# An antibody Fv against a Bilophila helix-turn-helix regulator

The binder covered a largely nonpolar surface formed by the N-terminal helix of a Bilophila helix-turn-helix transcriptional regulator, the loop after it and neighbouring helical segments. All structures and affinities here were computed, and none was measured.

Target sequence, possibly one domain of the protein: MNTLVLLINQMGLTPAEAARRTGIAYATVWRHCNGTRAISAEDAVRYERGLGISRHLLRPDLWATPVSSVNAGGHS

Starting Fv: VH: QVQLQQPGADLVRPGVSVKLSCKASGYFFNHDSINWVKQRPGQGLEWIGMIYAKFDRTRLSQKFKDKATLTVDKSSSTAYMQLSSPTSEDSAVYYCARFDFNRLIFDYWGQGTLVTVSA VL: DIVLTQSPASLTVSLGQRATISCRASKSARVGVLRLLEWYQQKPGQPPKLLIYRGSNLQSGIPARFSGSGSRTDFTLTINPVEADDVATYYCQQVMKLPTTFGGGTKLEIK

Predicted complex (target, then binder):
């Protein structure tokens, strides 16, 4: 299991629904889910726009995890 | 700041359905799921289910599939849980909690509603 | 479903000593580097209060005497040193998969 599969399952989605909502080809989403294809930077952005999945969870090698937890009562 | 507001108590007659509310504020309501958790007096925590307004998805634990119905009102940022045909086994505190998909945590909890099913 | 078994069910310690609470998952609660287990403190009449998220990350506002560790299935909450304010019940929760599940709880008391 990888982070993409974790998140789409937590959202109650299937890979087919994830493909429709992101515009990523169904076969490509399946390969991301089974680990036979790495998620490109472009596709990580598509997952973020379509599903709300943070790109840093999908590609932590490309994007640094935000340092602070952002809540309404957060930081100065 | 994120808040989940719940009424403090509800007295319920056996067999009369009750609808519990959870009003969210301080974040984009549709972007995170609202989860419901049951706790009987002196006992542990039980997940009932979740509702995710962004994708109109609900998931219920198997135990509660015939007991609970989850809904939302997006315009008021309010989640609801209806308990059908309440019995004394349904007397409990019911919490709502936000699951943040970006951090993968339950970070905010309501104060809970104490439901008492009278004899 | 992932079953979480907490031990002990109750624990009595002296002020200033170390308390150790165990949570064992029936299936892995880890994806890559993410340990999808949370620890909560609950006092009577209050909702659960998040202490530790993703296995070992201290929640903002929680004293550093609370710490979490663990691997794929075996997780530990440590309170060192124990203070009077720590009298409460402690729960673990897995957020690996739905249904999300909780441990049975550990009641901490101070002699």
């Amino acid at each position: 299991m990888n982070t993409l599969v974790l998140l789409i399952n937590q959202m109650g989605l299937t890979p087919a629904e994830a493909a429709r909502r992101t515009g990523i080809a169904y076969a490509t989403v399946w390969r991301h889910c089974n680990g036979t294809r790495a998620i490109s930077a472009e596709d990580a952005v598509r997952y973020e726009r379509g599903l709300g999945i943070s790109r840093h969870l999908l590609r932590p090698d490309l994007w640094a995890t935000p340092v602070s937890s952002v809540n309404a009562g957060g930081h100065s | 700041q994120v808040q989940l507001q719940q009424p403090g108590a509800d007295l319920v007659r056996p067999g009369v359905s009750v609808k519990l509310s959870c009003k969210a504020s301080g974040y984009f309501f549709n972007h995170d799921s609202i989860n419901w958790v049951k706790q009987r007096p002196g006992q542990g925590l039980e997940w009932i289910g979740m509702i995710y307004a962004k994708f109109d998805r609900t998931r219920l634990s198997q135990k509660f599939k015939d007991k609970a119905t989850l809904t939302v009102d997006k315009s008021s940022s309010t989640a609801y849980m209806q308990l059908s045909s309440p019995t004394s086994e349904d007397s409990a505190v019911y919490y709502c909690a936000r699951f943040d998909f970006n951090r993968l945590i339950f970070d905010y909890w309501g104060q809970g509603t104490l439901v008492t099913v009278s004899a | 479903d992932i079953v979480l078994t907490q031990s002990p069910a109750s624990l009595t310690v002296s002020l200033g000593q170390r308390a150790t609470i165990s949570c064992r998952a029936s299936k892995s609660a880890r994806v890559g580097v993410l340990r999808l287990l949370e620890w909560y403190q609950q006092k009577p009449g209050q909702p659960p209060k998040l202490l530790i998220y993703r296995g070992s990350n201290l929640q903002s506002g929680i004293p550093a005497r609370f710490s979490g560790s663990g691997s794929r299935t075996d997780f530990t909450l440590t309170i060192n040193p124990v203070e009077a304010d720590d009298v409460a019940t402690y729960y673990c929760q897995q957020v690996m998969k739905l249904p999300t599940t909780f441990g049975g709880g550990t009641k901490l008391e101070i002699k």

Numbering is sequential along each chain, rather than by an antibody scheme. Binder residues carry VH or VL, and unprefixed residues belong to the target.

Initially, CDR-H2 covered M11 through L13 and reached E17, R21 and L51. CDR-H3 lay against L6, L7, Q10, M11 and S54, while VL met M1, N2, L6 and Q10. Each trial modified the running best, at first this starting design, and was compared with it.

## Trial 1

VH G26I and VH F55E gave much lower predicted affinity. No reliable pose emerged. VH G26 in CDR-H1 had made no lasting contact, but VH F55 in CDR-H2 had rested against M11, L13, R21 and L51. A carboxylate probably suited that mostly greasy patch poorly, though losing the glycine may also have mattered.

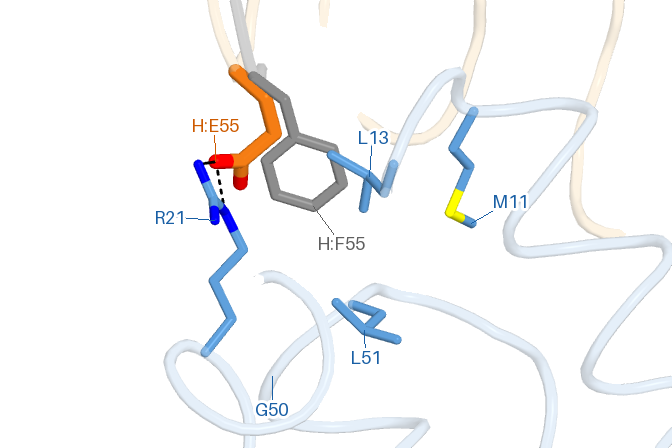
VH F55E near M11, L13, R21 and L51, with the old side chain gray, the new one orange and target residues blue. These views use one predicted model apiece and draw its polar contacts as dashes; only those that persist from model to model count as bonds in the text.

## Trial 2

Predicted affinity fell far with VH G26P, VH F55R and VH L104D. Again the pose was uncertain. Charges replaced both the CDR-H2 ring and the CDR-H3 leucine that had covered L6 and L7. Burying them would be costly, but proline could also have distorted CDR-H1.

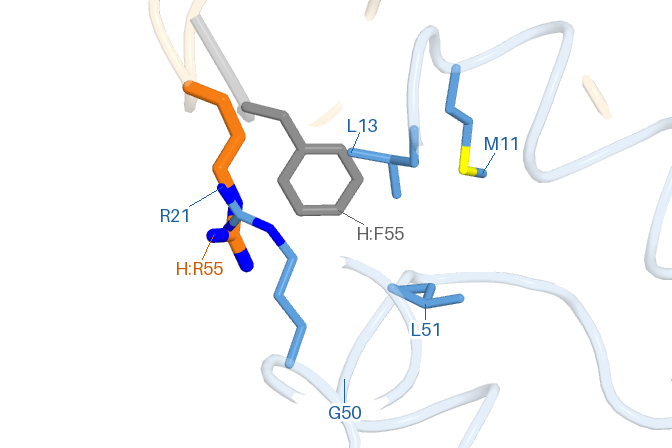
VH F55R laid onto the earlier pose, beside M11, L13, R21 and L51.

## Trial 3

VH R57K with VL V33Y raised predicted affinity and became the running best. In CDR-H2, lysine kept the E17 salt bridge and G12 packing, gave up arginine's hydrogen bond to the G12 backbone, and no longer crowded the positive R21. In CDR-L1, where valine had made no lasting contact, tyrosine lay against P60 and hydrogen-bonded to the L57 backbone. VH K54 also gained a bond to the L51 backbone. Less repulsion and wider coverage were both plausible contributors.

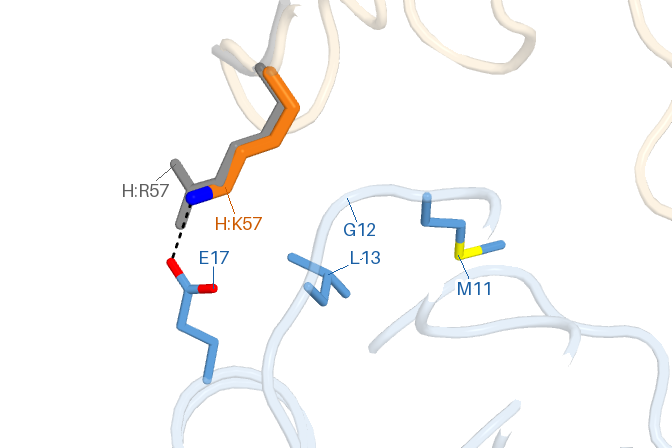
VH R57K with M11, G12, L13 and E17.

## Trial 4

VH F28T, VH H31S and VL M96L left predicted affinity essentially unchanged. In CDR-H1, VH 28 stayed clear of the target, and serine lost histidine's hydrogen bond to the G74 backbone. In CDR-L3, leucine turned glancing contacts into packing against M1 and a backbone bond to Q10. None of the replacements was kept.

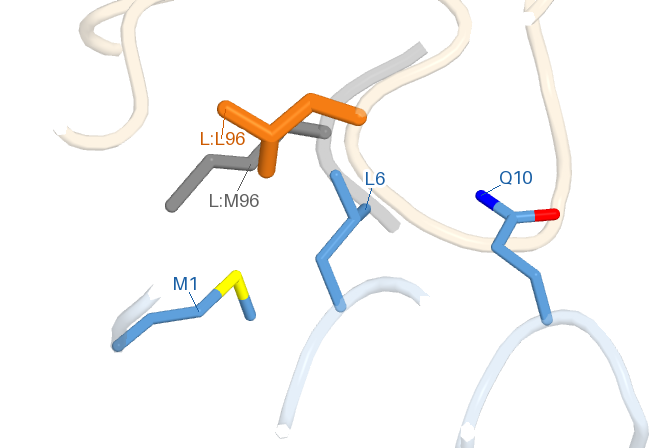
VL M96L beside M1, L6 and Q10.

## Trial 5

With VH K57I and VH F99H, predicted affinity was much lower. Isoleucine settled against M11 and L13 but could not pair with E17. At VH 99 in CDR-H3, either ring only grazed Q10. The backbone bonds to L51 and S54 also vanished, suggesting that added nonpolar contact did not repay the lost polar interactions.

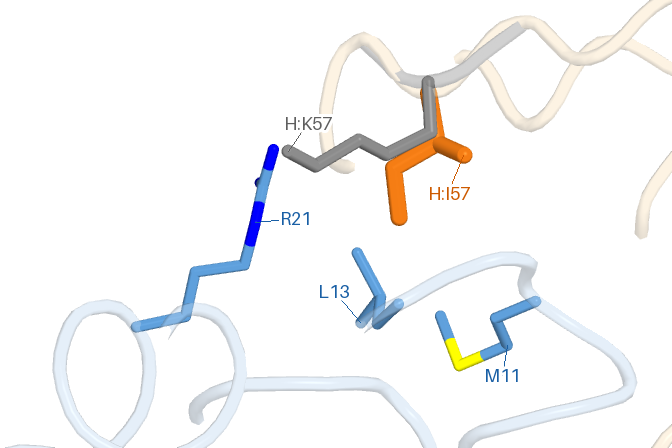
VH K57I near M11, L13 and R21, with the old binder laid onto the new pose.

## Trial 6

VH F28Y, VH N102G, VL Y33P and VL L98T lowered predicted affinity. Glycine in CDR-H3 lost asparagine's bond to the S54 backbone, proline lost the L57 bond and only brushed P60, and threonine in CDR-L3 let go of Q10. VH Y28 just reached H75, and the pose moved. The shorter side chains probably weakened several anchors together.

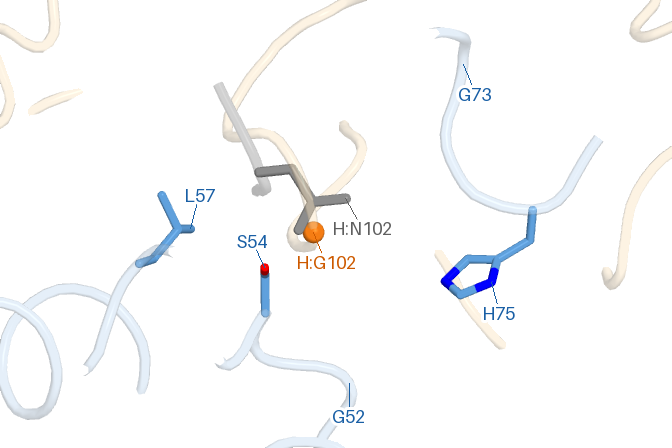
VH N102G near G52, S54 and L57.

## Trial 7

Predicted affinity dropped sharply after VH F101H, VH L104Y and VL L98I. In CDR-H3, histidine kept M11 but lost phenylalanine's packing on Q10, while tyrosine spread across L6, L7, Q10 and L57. VL 98 still met Q10. The backbone bonds to L51 and S54 disappeared, so the bulkier tyrosine or more polar histidine may have disturbed the fit.

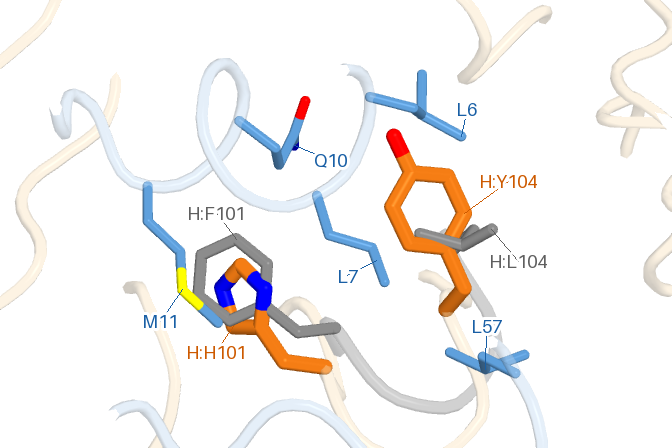
VH F101H and VH L104Y with L6, L7, Q10, M11 and L57.

## Trial 8

VH M50G, VH K57Y and VL V31N brought much lower predicted affinity. Glycine removed CDR-H2's light touch on Q10 through G12, and tyrosine traded the E17 salt bridge for packing along M11 through L13. In CDR-L1, asparagine swapped packing on M1 for a bond to its backbone. The binder shifted. As in trial 5, losing the charge pair was a plausible cause.

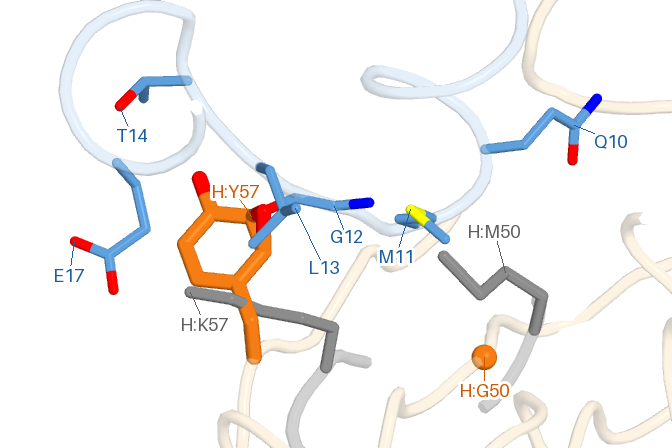
VH K57Y and VH M50G near Q10, M11, G12, L13 and E17.

## Trial 9

Predicted affinity held about level with VH F28T, VH H31S and VL Y33F, and they were not retained. VH 28 remained out of contact. The backbone bonds to G74 and L57 were lost, but phenylalanine still covered P60. Here the ring at VL 33 seemed more important than its hydroxyl.

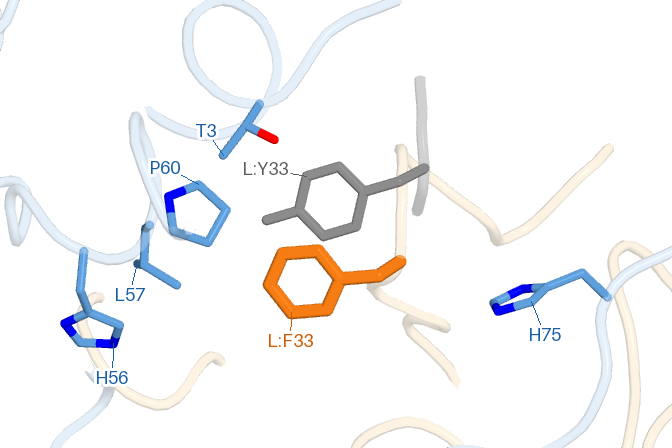
VL Y33F near L57 and P60.

## Trial 10

VH H31G, VL L36P and VL L98F gave higher predicted affinity and formed the new running best. Glycine surrendered the G74 bond, while proline in CDR-L1 kept contact with L6 and phenylalanine with Q10. New packing appeared between VH F99 and Q10, VL V31 and L6, and VL Y33 and L57. This suggested a snugger fit, though no single replacement could be credited.

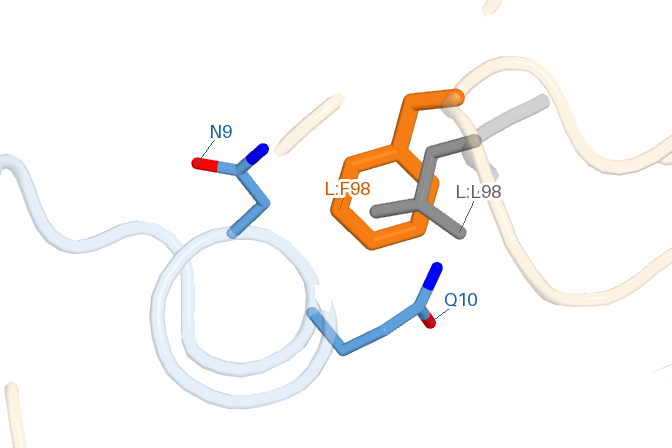
VL L98F beside N9 and Q10.

## Trial 11

A large fall in predicted affinity followed VH Y52V, VL L34Q and VL K97S. Valine in CDR-H2 still met M11, glutamine in CDR-L1 loosened leucine's contact with T3, and serine in CDR-L3 lost a faint touch on Q10. The pose changed and VL Y33 left L57. Reduced nonpolar bulk may have unseated the binder.

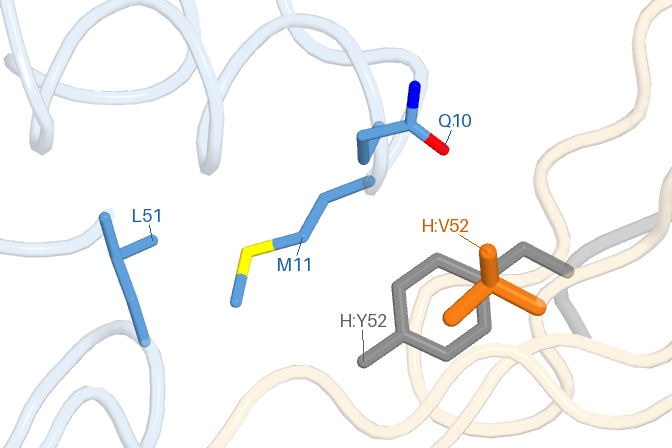
VH Y52V with Q10, M11 and L51.

## Trial 12

VH F99P, VH F101Y and VH L104I made predicted affinity far lower. Proline lost Q10, and tyrosine left Q10 and M11 to hydrogen-bond with E48 and lie against S54. Isoleucine met Q10, where leucine had skimmed L6 and L7. The binder moved, and the reshaped CDR-H3 apparently could not make up for the displaced rings.

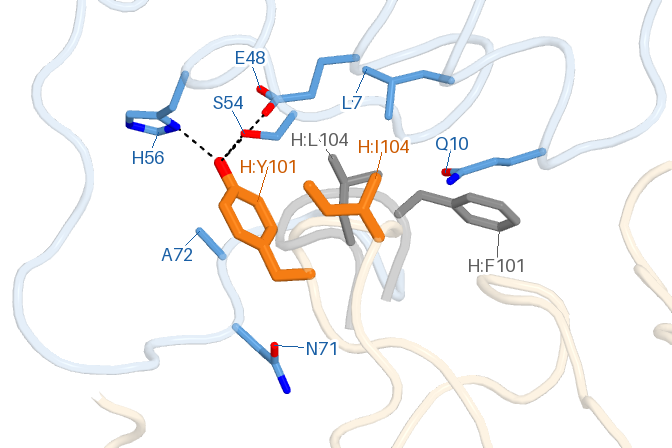
VH F101Y and VH L104I near Q10, E48 and S54, with the old binder laid onto the new pose.

## Trial 13

VH K54R, VL N57I, VL V95T and VL K97Q produced no clear change in predicted affinity and were set aside. Arginine in CDR-H2 kept the L51 backbone bond and added packing there, but VH N102 lost its S54 bond, perhaps offsetting this. VL 57 in CDR-L2 stayed off the target, and both CDR-L3 positions met Q10 as before.

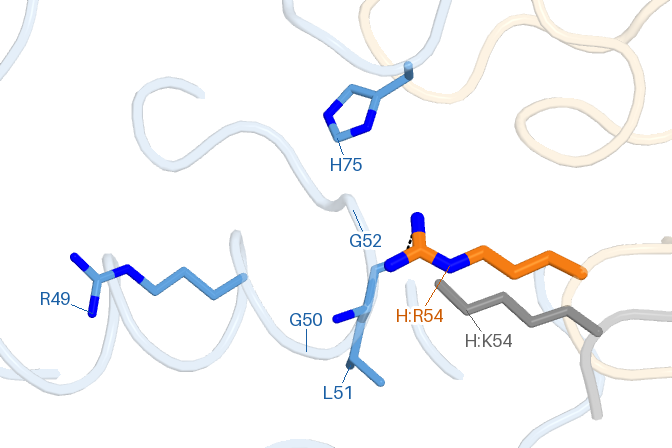
VH K54R near G50, L51 and G52.

## Trial 14

Predicted affinity was lower with VH F101L and VL V95A. Leucine covered L7 and M11 instead of Q10 and M11, and VL 95 lost its backbone bond to Q10. Since alanine has the same backbone, that loss probably reflected the accompanying shift in pose. Q10 found new partners in VH, but the backbone bonds to L51 and S54 broke.

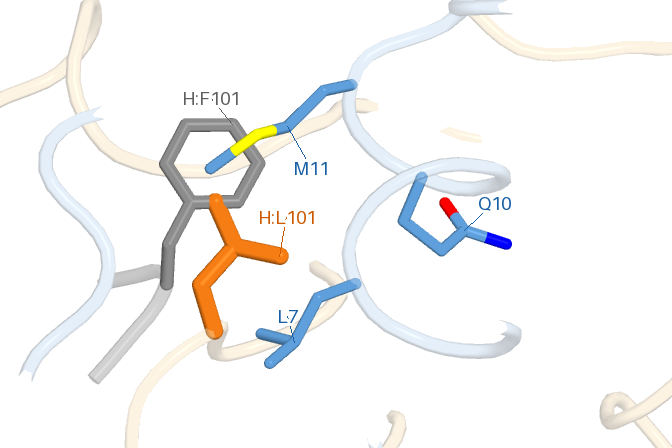
VH F101L with L7, Q10 and M11.

## Trial 15

VH F99I, VH F101G, VL V95Y and VL M96E sent predicted affinity far lower. No dependable pose was found, leaving the new contacts unknown. All the original residues had bordered Q10, so removing rings while adding bulk and charge nearby probably dismantled its pocket.

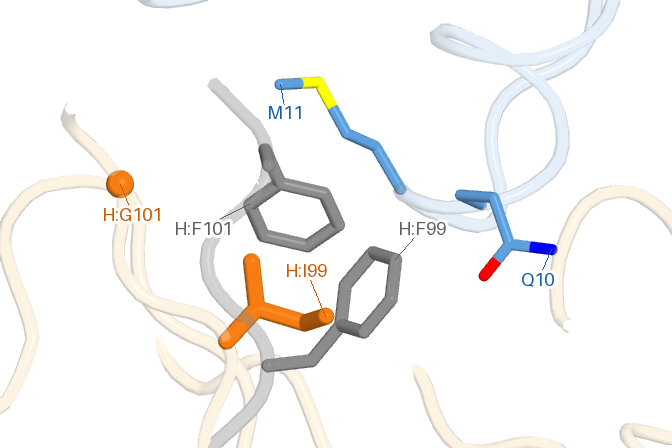
VH F101G and VH F99I laid onto the earlier pose, beside Q10 and M11.

## Trial 16

Combining VH F28T, VH K54R, VL Y33F and VL V95T lowered predicted affinity. Arginine again bonded to and covered L51, while VH 28 stayed out of contact and VL 95 kept its Q10 bond. However, the pose shifted, VL F33 left both L57 and P60, and the S54 bond broke. Each replacement had appeared in a neutral trial, so their effects seemed to depend on context.

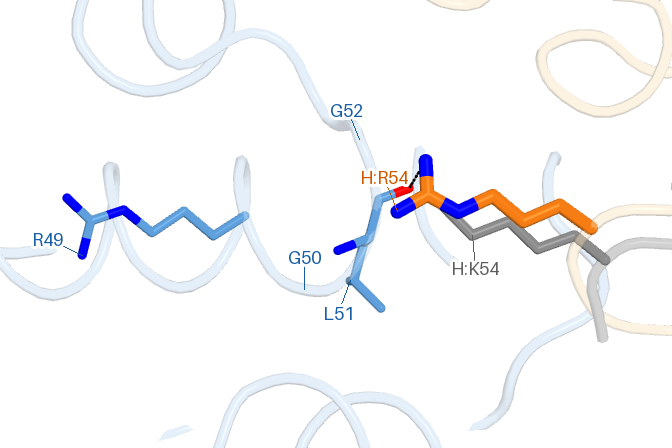
VH K54R with R49, G50, L51 and G52.

## Trial 17

For VH F101P with VL L34E, predicted affinity was much lower. Proline kept M11 but lost Q10, and glutamate only grazed T3. The backbone bonds to L51 and L57 also went. Losing the ring and placing charge at a nonpolar contact could each have contributed.

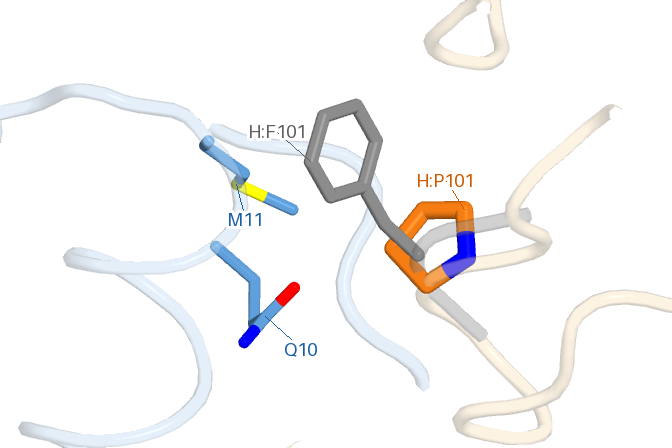
VH F101P beside Q10 and M11.

## Trial 18

VH K54R, VH D100V, VL G32D and VL M96L yielded higher predicted affinity and were kept. Arginine covered L51 and bonded to the backbones of G50 and L51. In CDR-L1, where glycine had only skimmed the N-terminus, aspartate lay against N2 and hydrogen-bonded to T3's side chain and backbone, as suits a carboxylate near a helix start. Leucine firmed up contact with M1. VH 100 in CDR-H3 never engaged the target, though nearby VH N102 gained I53 and L57. Because VH K54R and VL M96L had appeared earlier without a gain, the other replacements or the combination may have mattered.

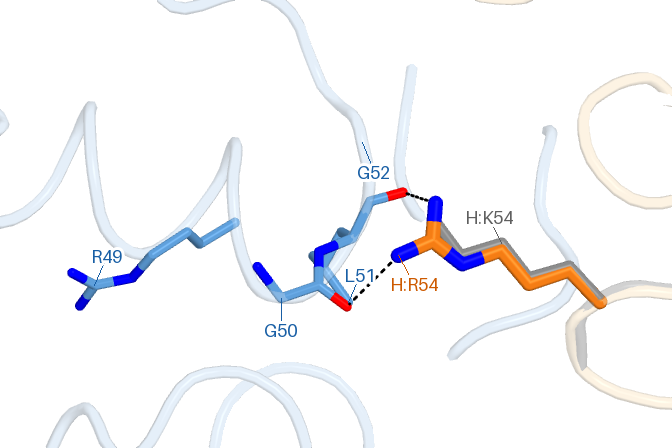
VH K54R among R49, G50, L51 and G52.

## The final design and what the target favors

Trial 18 gave the best design overall, with predicted affinity far higher than at the start and a confidently modelled interface. It carried VH H31G, K54R, R57K and D100V, plus VL G32D, V33Y, L36P, M96L and L98F.

Final Fv: VH: QVQLQQPGADLVRPGVSVKLSCKASGYFFNGDSINWVKQRPGQGLEWIGMIYARFDKTRLSQKFKDKATLTVDKSSSTAYMQLSSPTSEDSAVYYCARFVFNRLIFDYWGQGTLVTVSA VL: DIVLTQSPASLTVSLGQRATISCRASKSARVDYLRPLEWYQQKPGQPPKLLIYRGSNLQSGIPARFSGSGSRTDFTLTINPVEADDVATYYCQQVLKFPTTFGGGTKLEIK

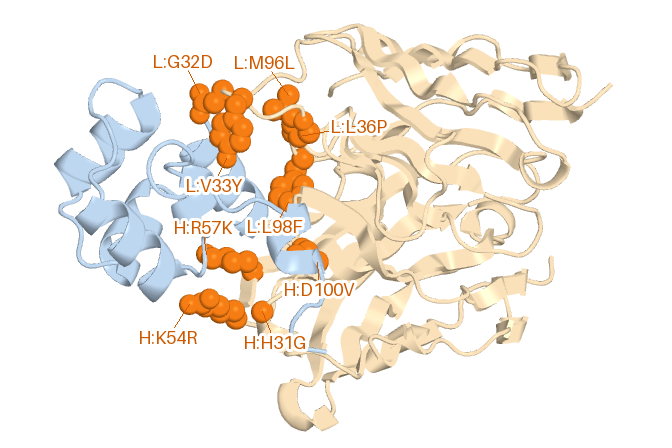
The final complex, with the target pale blue, the binder pale orange and side chains differing from the start as orange spheres.

The predictions favor an aromatic core around Q10 and M11, built from VH Y52, VH F99, VH F101 and VL F98, with VH F55 covering L13, R21 and L51. Around it they favor specific polar partners: VH K57 for E17, VH R54 for the G50 and L51 backbone, VH N102 for the G52 and S54 backbone, and VL D32 for T3. They also favor a tyrosine at VL 33 over P60, and nonpolar side chains at VL 31, VL 34, VL 96 and VH 104 along M1, T3 and L6.

Because replacements always came in groups, these preferences remain inferences. The predictions argue against charge at VH 55, polar residues at VL 34, uncharged residues at VH 57, and any of the tested replacements of VH F101. Extra packing was generally a poor trade when it came with loss of the E17 salt bridge or the backbone bond to L51.